Shaping a minibinder against a STAS domain protein

The starting design was a 63-residue minibinder with three helices, two of which supplied nearly all its contacts with the target, a STAS domain-containing protein from Cytophagales. All structures and binding changes described here came from computation, and none was measured.

Target: MKSFTDIIRRQFNLLLSVFTFGESENENNEEITISNNCSGNMDTVGDVQYLYLTIQGVLDPDEFEKIMEWGLEKISKGNINIIINSSDLRAMPGQSIKYMEEEWLPNALKENIKLIVFIRPKDLFGYISLESISKRYPIINYKFVPSLLDAQLEILKAN

Starting binder: MKISKEELEELFEKKINELAEEYREDGVSSSADSDEFKEEFFELIYEHFEDNPEDLEEYLEEN

Predicted structure:
């Protein structure tokens, strides 16, 4: 059983985080919530750490850029394993596709990212959005897998 | 592809409109922004089925 002091310290730190940043976002070094549709956290499978980003619905370009910029900050610290959970993605607007091609992916490549693992959208139109990115910036290897377990296996194979 | 670009646009018009309405709800946007979304997204659909014509047959059988 975890100590009572550790539980209280954790709750106090969470409270300070919310108080400091206001009401609409929950951000710390290991997780962030931009919106119901865009969030991220660091996670681990075996001894391998990976960046886990979630995007869903019809994306708002400003929210998408915020979550992806948070991800790039984590990548800049040496986190080269990336899973993007797009299982509930329904569409990306052209502005977001252009941002990925012209800004995010070039910067990720500079940080030595060579593989991005997507949990494949269940919706065809979500998938078509991501497929467009892979065609526009083919230097990076993209893998679309049906589940988180499969994505974790791809991360393990790459390490 | 077995159908024309115009026929494909008609086939997906309702879906594209639904996505465009959802896009508008998530932020303040003009009708011009919604029209741009529809045009750009249809081009993605067209490119997909032009490159993968068998996927269109599967889509029609499932829907």
């Amino acid at each position: 059983m975890k100590s009572f002091t550790d539980i209280i310290r954790r709750q106090f730190n969470l409270l300070l985080s919310v108080f400091t940043f206001g009401e609409s976002e929950n951000e710390n070094n290991e997780e962030i919530t931009i919106s119901n549709n865009c969030s991220g956290n660091m996670d681990t499978v075996g001894d391998v750490q990976y960046l886990y980003l979630t995007i869903q619905g019809v994306l708002d370009p400003d929210e998408f850029e915020k979550i992806m910029e948070w991800g790039l900050e984590k990548i800049s610290k040496g986190n080269i394993n990336i899973i993007i959970n797009s299982s509930d993605l329904r569409a990306m607007p052209g502005q977001s596709i252009k941002y990925m091609e012209e800004e995010w992916l070039p910067n990720a490549l500079k940080e030595n990212i060579k593989l991005i693992v997507f949990i494949r959208p269940k919706d065809l139109f979500g998938y078509i959005s991501l497929e467009s990115i892979s065609k526009r910036y083919p230097i990076i290897n993209y893998k679309f897998v049906p589940s988180l377990l499969d994505a974790q296996l791809e991360i393990l194979k790459a390490n | 592809m077995k159908i024309s670009k115009e026929e494909l646009e008609e086939l997906f018009e309702k879906k594209i409109n639904e996505l465009a309405e959802e896009y508008r709800e998530d932020g303040v946007s003009s009708s011009a922004d919604s029209d741009e979304f529809k045009e750009e997204f249809f081009e993605l659909i067209y490119e997909h089925f032009e490159d993968n014509p068998e996927d269109l047959e599967e889509y029609l059988e499932e829907n």

Binder Leu19, Tyr23 and Phe37 lay against target loops carrying Val58, Ala91 and Pro93. Binder Phe12, Phe41, Ile45 and Tyr59 gathered around Phe125 on a target helix. Salt bridges joined binder Lys15, Glu22 and Asp51 to target Asp123, Arg90 and Lys135, respectively. Each variant was compared with the reference, the best design up to that point.

The first variant changed binder Gly27 to Ser, at a loop position with no stable target contact. This was predicted to be advantageous, and it became the reference. The serine hydrogen-bonded to target Asp60, the backbone of binder Val28 and Ser29 did likewise, and Ser29 also bonded to target Asp62. Serine probably both supplied a donor and steadied the loop against this acidic patch.

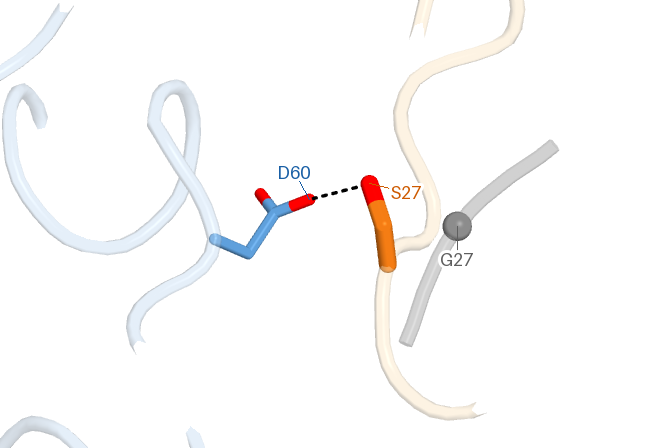
Gly27 to Ser beside target Asp60, with the old side chain gray, the new one orange and target residues blue, as in every close-up. The close-ups each come from a single predicted structure, whose polar contacts are dashed; some don't hold up in repeat predictions, and the text doesn't count them.

Binder Ser29, now bonded to target Asp60 and Asp62, was changed to Phe. Predicted affinity fell. The ring only grazed Asp60, and the hydrogen bonds from binder positions 28 and 29 disappeared. A bulky nonpolar group seemed a poor partner for carboxylates.

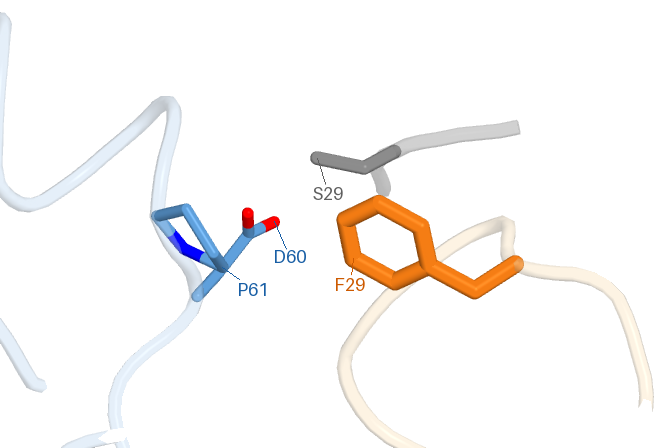
Ser29 to Phe near target Asp60 and Pro61, with the old binder overlaid on the new pose.

Binder Val28, which met target Asp60 through its backbone, was changed to Arg. The variant ranked about level and was not kept. The backbone bond survived, as might be expected of a contact needing no particular side chain. A new salt bridge from binder Glu40 to target Lys98 brought no evident benefit.

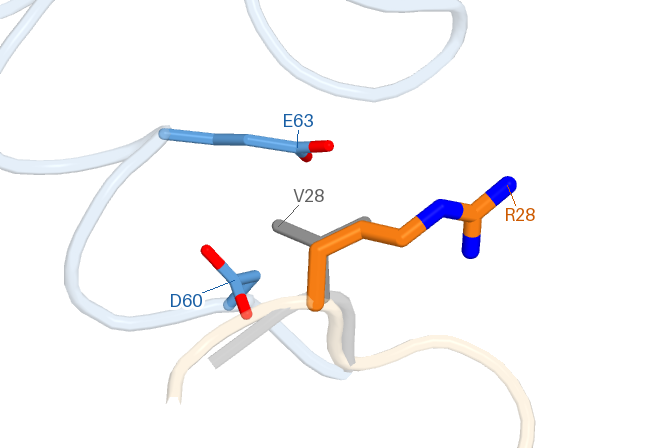
Val28 to Arg near target Asp60 and Glu63.

In the second helix, binder Phe37 rested on target Val58 and Pro93 and was changed to Ile. The variant ranked lower. Isoleucine kept Pro93 but lost Val58, and binder Phe41 left target Phe125, although binder Leu19 and Glu22 gained contacts. The shorter, branched side chain probably could not span both target loops.

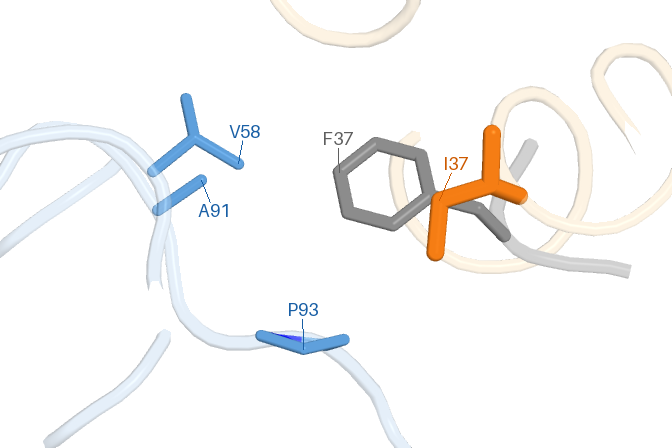
Phe37 to Ile among target Val58, Ala91 and Pro93.

One variant combined binder Leu19 to Ile, Ser29 to Lys and Asn52 to Met. Leu19 had lain against target Arg90 and Ala91, Ser29 had bonded to target Asp60 and Asp62, and Asn52 had brushed target Glu131 and Lys135. The combination was predicted to be severely damaging. No reliable pose emerged, and the blame could not be assigned to any one substitution.

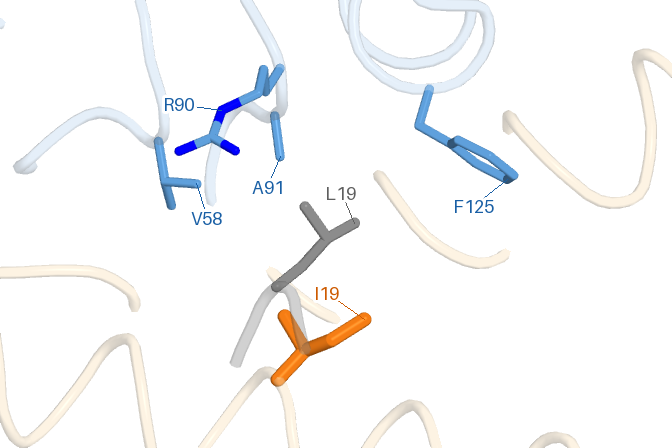
Leu19 to Ile, overlaid on the earlier pose, with target Val58, Arg90, Ala91 and Phe125.

Binder His48, which leaned on target Ile128 and hydrogen-bonded to Glu131, was changed to Tyr. Predicted affinity rose, and this became the reference. Tyrosine gave up the hydrogen bond but lay against target Tyr127, Ile128 and Glu131. Broader ring packing along this helix apparently outweighed the polar contact.

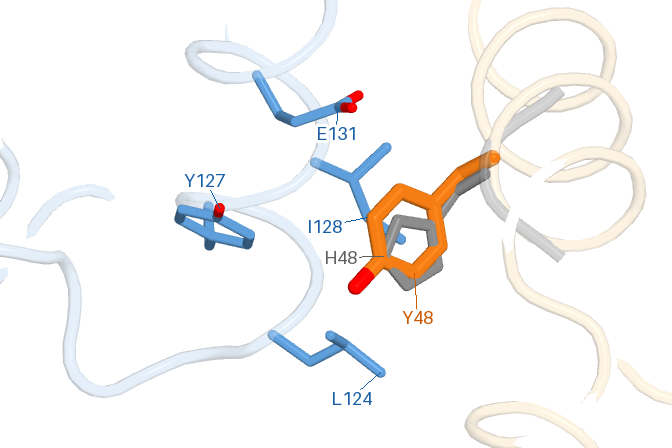
His48 to Tyr with target Leu124, Tyr127, Ile128 and Glu131.

Binder Phe12 to Leu, Asp26 to His and Ile45 to Leu came together. Phe12 and Ile45 had both touched target Phe125, while Asp26 had no lasting contact. The variant ranked higher, and all three were carried forward. Leu12 scarcely reached Phe125, His26 hydrogen-bonded to target Glu63, and Leu45 met both Phe125 and Ile128. Binder Leu19 also gained target Val58 and Phe125, and binder Leu44 gained Ile128. Better packing and the removal of a negative charge near the acidic patch were both plausible causes, but no substitution was isolated.

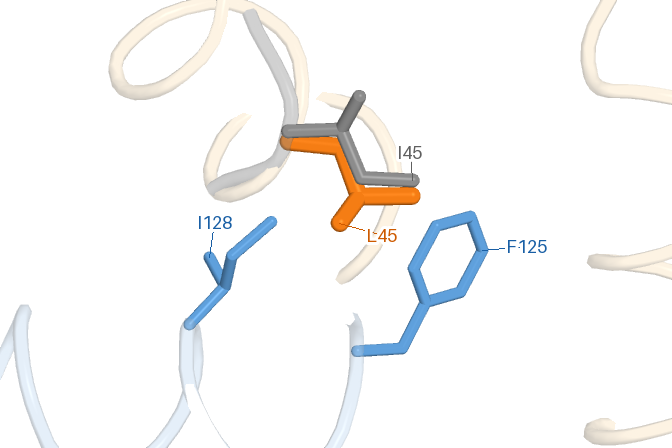
Ile45 to Leu beside target Phe125 and Ile128.

Binder Asn52, a loop residue with no steady contact in this reference, was changed to Tyr. The substitution was predicted to be tolerated, without gain, and was left behind. The ring merely skimmed target Glu131 and Lys135, probably too peripheral to matter.

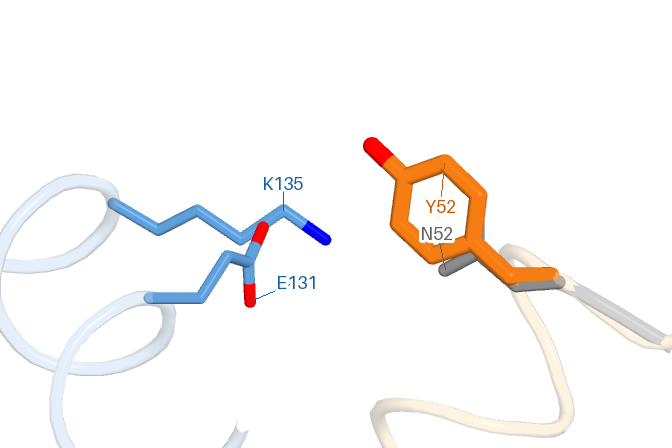
Asn52 to Tyr near target Glu131 and Lys135.

Binder Leu44, nestled against target Ile97, Ile128, Ser129 and Ser132, was changed to Val. Predicted affinity held roughly steady, and leucine stayed. Valine retained only Ile97, so the contacts did not explain why so little changed.

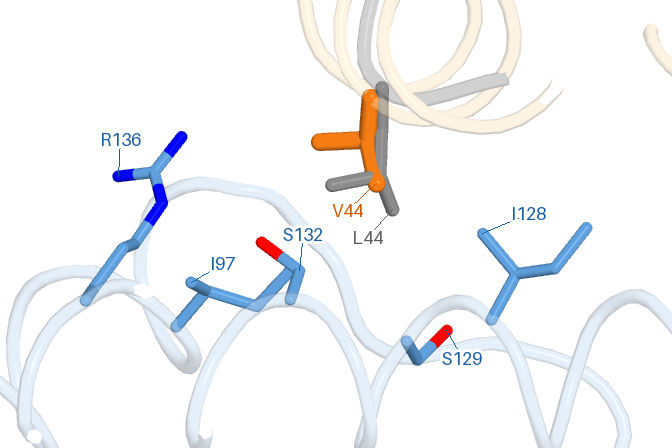
Leu44 to Val with target Ile97, Ile128, Ser129 and Ser132.

Binder Phe37, still on target Val58 and Pro93, was changed to Tyr. Predicted affinity fell sharply. Tyrosine kept both contacts, but binder Tyr23 lost Pro93. The added hydroxyl may have crowded its neighbour or been awkward to bury. Together with the isoleucine result, this suggested a site closely fitted to phenylalanine.

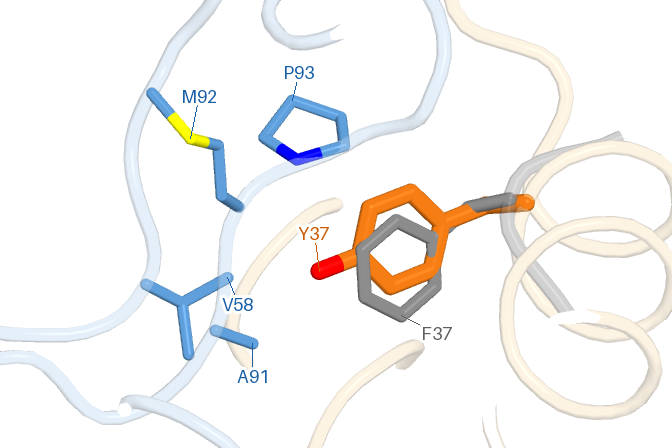
Phe37 to Tyr among target Val58, Ala91, Met92 and Pro93.

Binder Glu22, which touched target Val58 and paired with Arg90, was changed to Gln. The ranking hardly moved, and the reference stood. Glutamine kept Val58 but lost the salt bridge, and the bridge from binder Lys15 to target Asp123 also vanished. These charge pairs seemed to add little, as is common where water competes for them.

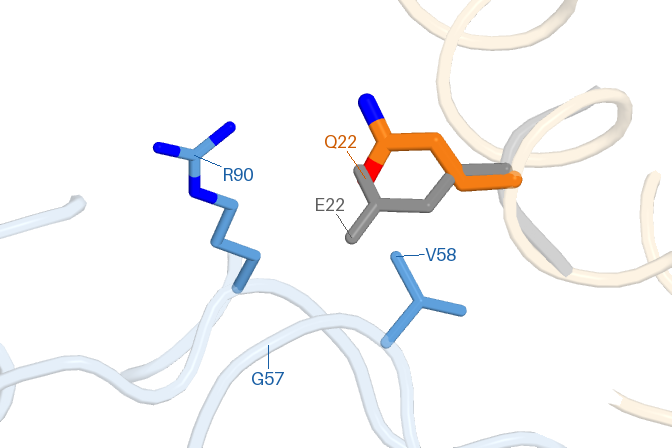
Glu22 to Gln beside target Gly57, Val58 and Arg90.

Another variant joined binder Tyr23 to Lys, Ser31 to Asn and Leu44 to Phe. Tyr23 had covered target Val58, Pro61 and Pro93, Ser31 had no regular partner, and Leu44 had met target Ile97, Ile128, Ser129 and Ser132. It ranked far lower, and its pose was uncertain. Lost ring packing, a disturbed loop or crowding at binder position 44 could each have contributed.

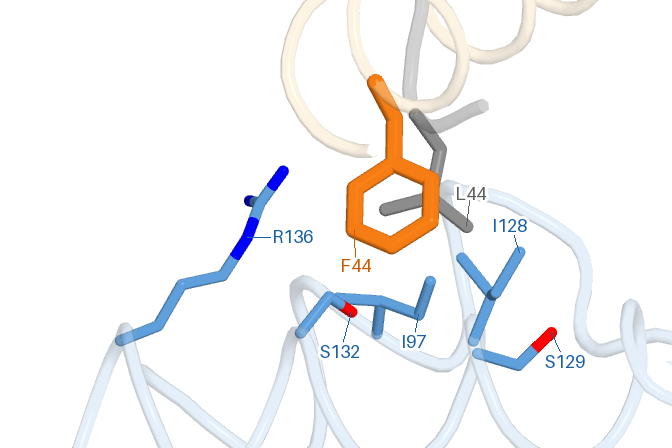
Leu44 to Phe, overlaid on the earlier pose, with target Ile97, Ile128, Ser129 and Ser132.

Binder Leu45, in contact with target Phe125 and Ile128, was changed to Phe. This was predicted to be damaging. Both contacts remained, but the surroundings shifted: binder Leu12 gained Phe125 as Leu19 lost it, binder Tyr23 traded target Pro93 for Asp60, and the binder's Lys15 salt bridge broke. The larger ring probably pushed the binder out of its fit.

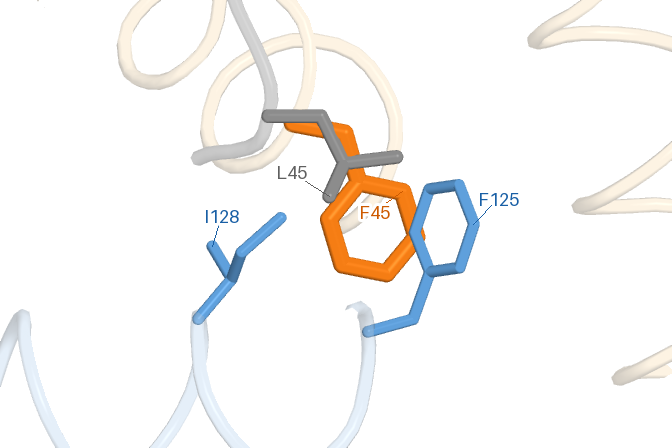
Leu45 to Phe against target Phe125 and Ile128.

Binder Tyr48, lying along target Tyr127, Ile128 and Glu131, was changed to Leu. Predicted affinity dropped steeply, and the complex could not be modelled with confidence. Hydrophobicity alone was apparently no replacement for a broad, flat ring.

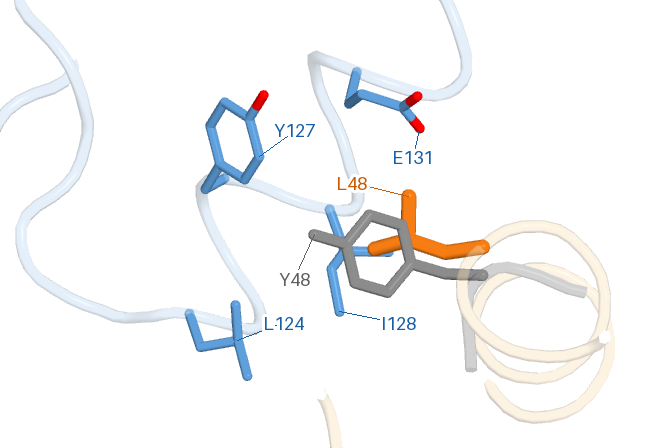
Tyr48 to Leu, overlaid on the earlier pose, with target Tyr127, Ile128 and Glu131.

Binder Leu45, on target Phe125 and Ile128, was next changed to Met. The variant ranked lower. Methionine reached the same partners, but binder Phe49 lost Phe125. Like phenylalanine, it extends farther than leucine and may have disturbed the neighbouring packing.

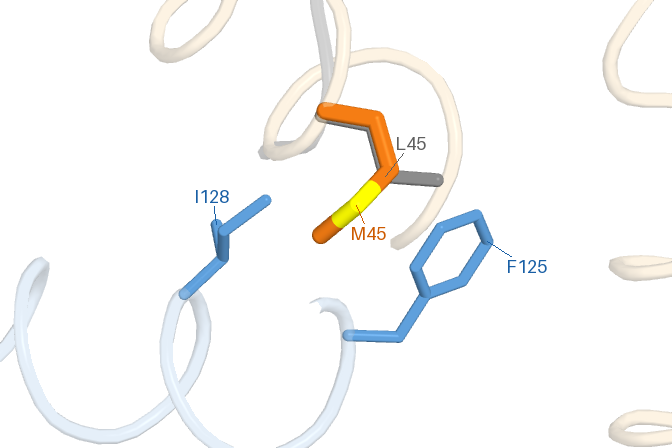
Leu45 to Met against target Phe125 and Ile128.

Binder Tyr23 to Leu, His26 to Lys and Phe37 to Met were made together. Both aromatic residues had touched target Val58 and Pro93, Tyr23 had also reached Pro61, and His26 had bonded to target Glu63. The set was predicted to be very damaging. Leu23 met Val58 and Asp60, Lys26 only grazed target Asn37 and Val58, and Met37 held no stable contact. Binder Phe41 and Phe49 also lost Phe125. Uncovering target Pro93 was a likely cause, though the effects could not be separated.

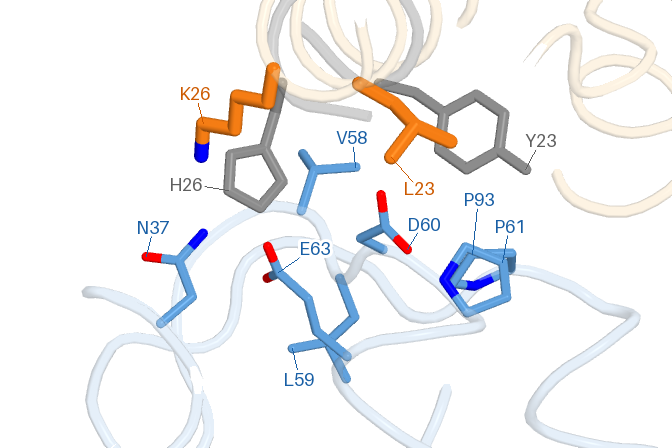
Tyr23 to Leu and His26 to Lys near target Val58, Asp60, Pro61, Glu63 and Pro93.

Binder Tyr48, against target Tyr127, Ile128 and Glu131, was then changed to Arg. The variant ranked much lower. Arginine kept Ile128 and formed a salt bridge with Glu131, but lost Tyr127 and sat near positively charged target Lys135, whose bridge to binder Asp51 disappeared. New hydrogen bonds elsewhere did not compensate. Repulsion may have contributed, but the leucine result also pointed to the missing ring.

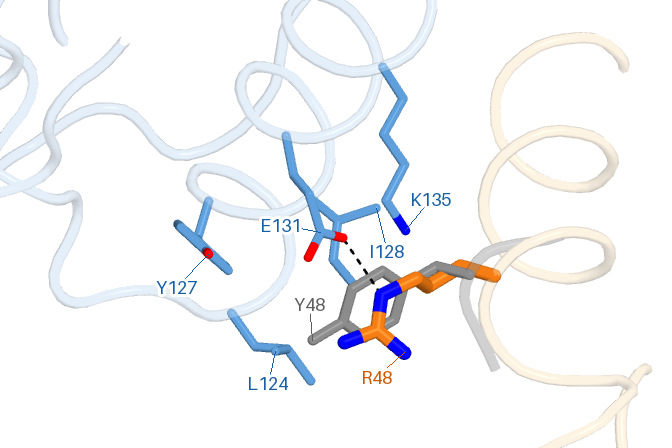
Tyr48 to Arg with target Tyr127, Ile128, Glu131 and Lys135.

Binder Ser31, a loop residue without a consistent target contact, was changed to Leu. Predicted affinity fell heavily, and no dependable pose was found. The contacts offered no explanation, though a small residue may have been needed to shape the loop or leave room for the target.

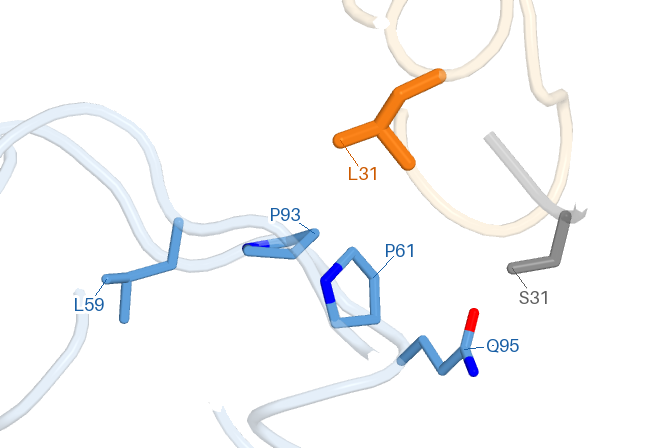
Ser31 to Leu, overlaid on the earlier pose, near target Leu59, Pro61, Pro93 and Gln95.

Binder Phe49, set against target Leu124, Phe125 and Ile128, was changed to Arg. This was predicted to be strongly damaging. Arginine found no steady partner, and binder Leu19 and Leu44 lost contacts, despite small gains elsewhere. A charged side chain was probably unsuited to this nonpolar patch.

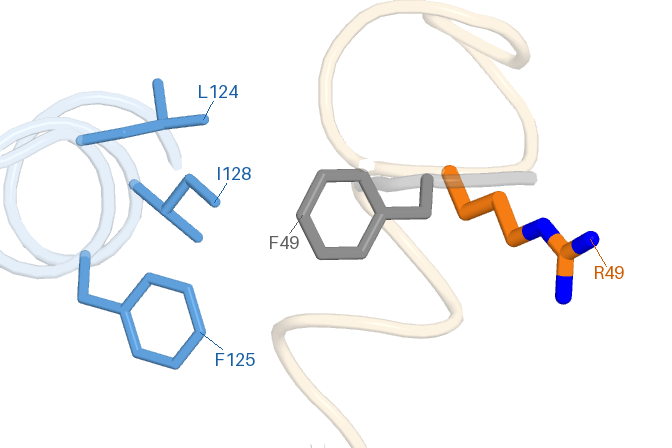
Phe49 to Arg beside target Leu124, Phe125 and Ile128.

The best design overall carried Phe12 to Leu, Asp26 to His, Gly27 to Ser, Ile45 to Leu and His48 to Tyr. It ranked far above the start, with a confidently predicted interface.

Final binder: MKISKEELEELLEKKINELAEEYREHSVSSSADSDEFKEEFFELLYEYFEDNPEDLEEYLEEN

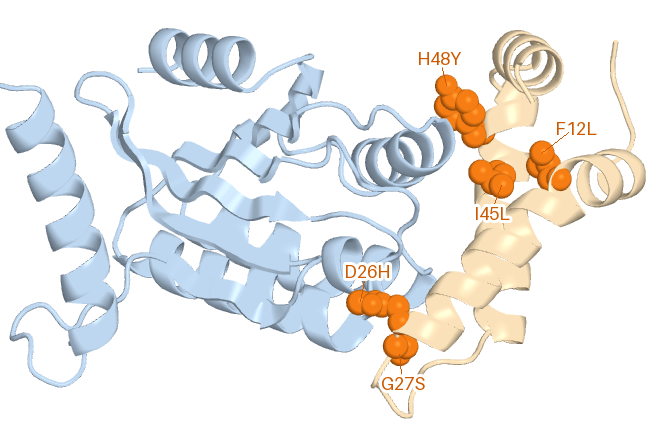
The final complex, with the target pale blue, the binder pale orange and side chains differing from the start as orange spheres.

The predictions favored closely fitted packing on two target surfaces. Over the Val58 and Pro93 loops, they favored Phe at binder position 37, alongside Leu19 and Tyr23, which were never changed alone. Along the target helix from Leu124 to Glu131, they favored Leu at binder position 45, Tyr at 48 and Phe at 49. At the target's acidic patch around Asp60, they favored small hydrogen-bonding serines at binder positions 27 and 29. Binder positions 22, 28, 44 and 52 each tolerated the single substitution tried, and adding salt bridges brought no predicted gain. The changes to avoid were bulky nonpolar residues at binder positions 29 and 31, Ile or Tyr at 37, longer side chains at 45, and loss of the rings at 48 and 49.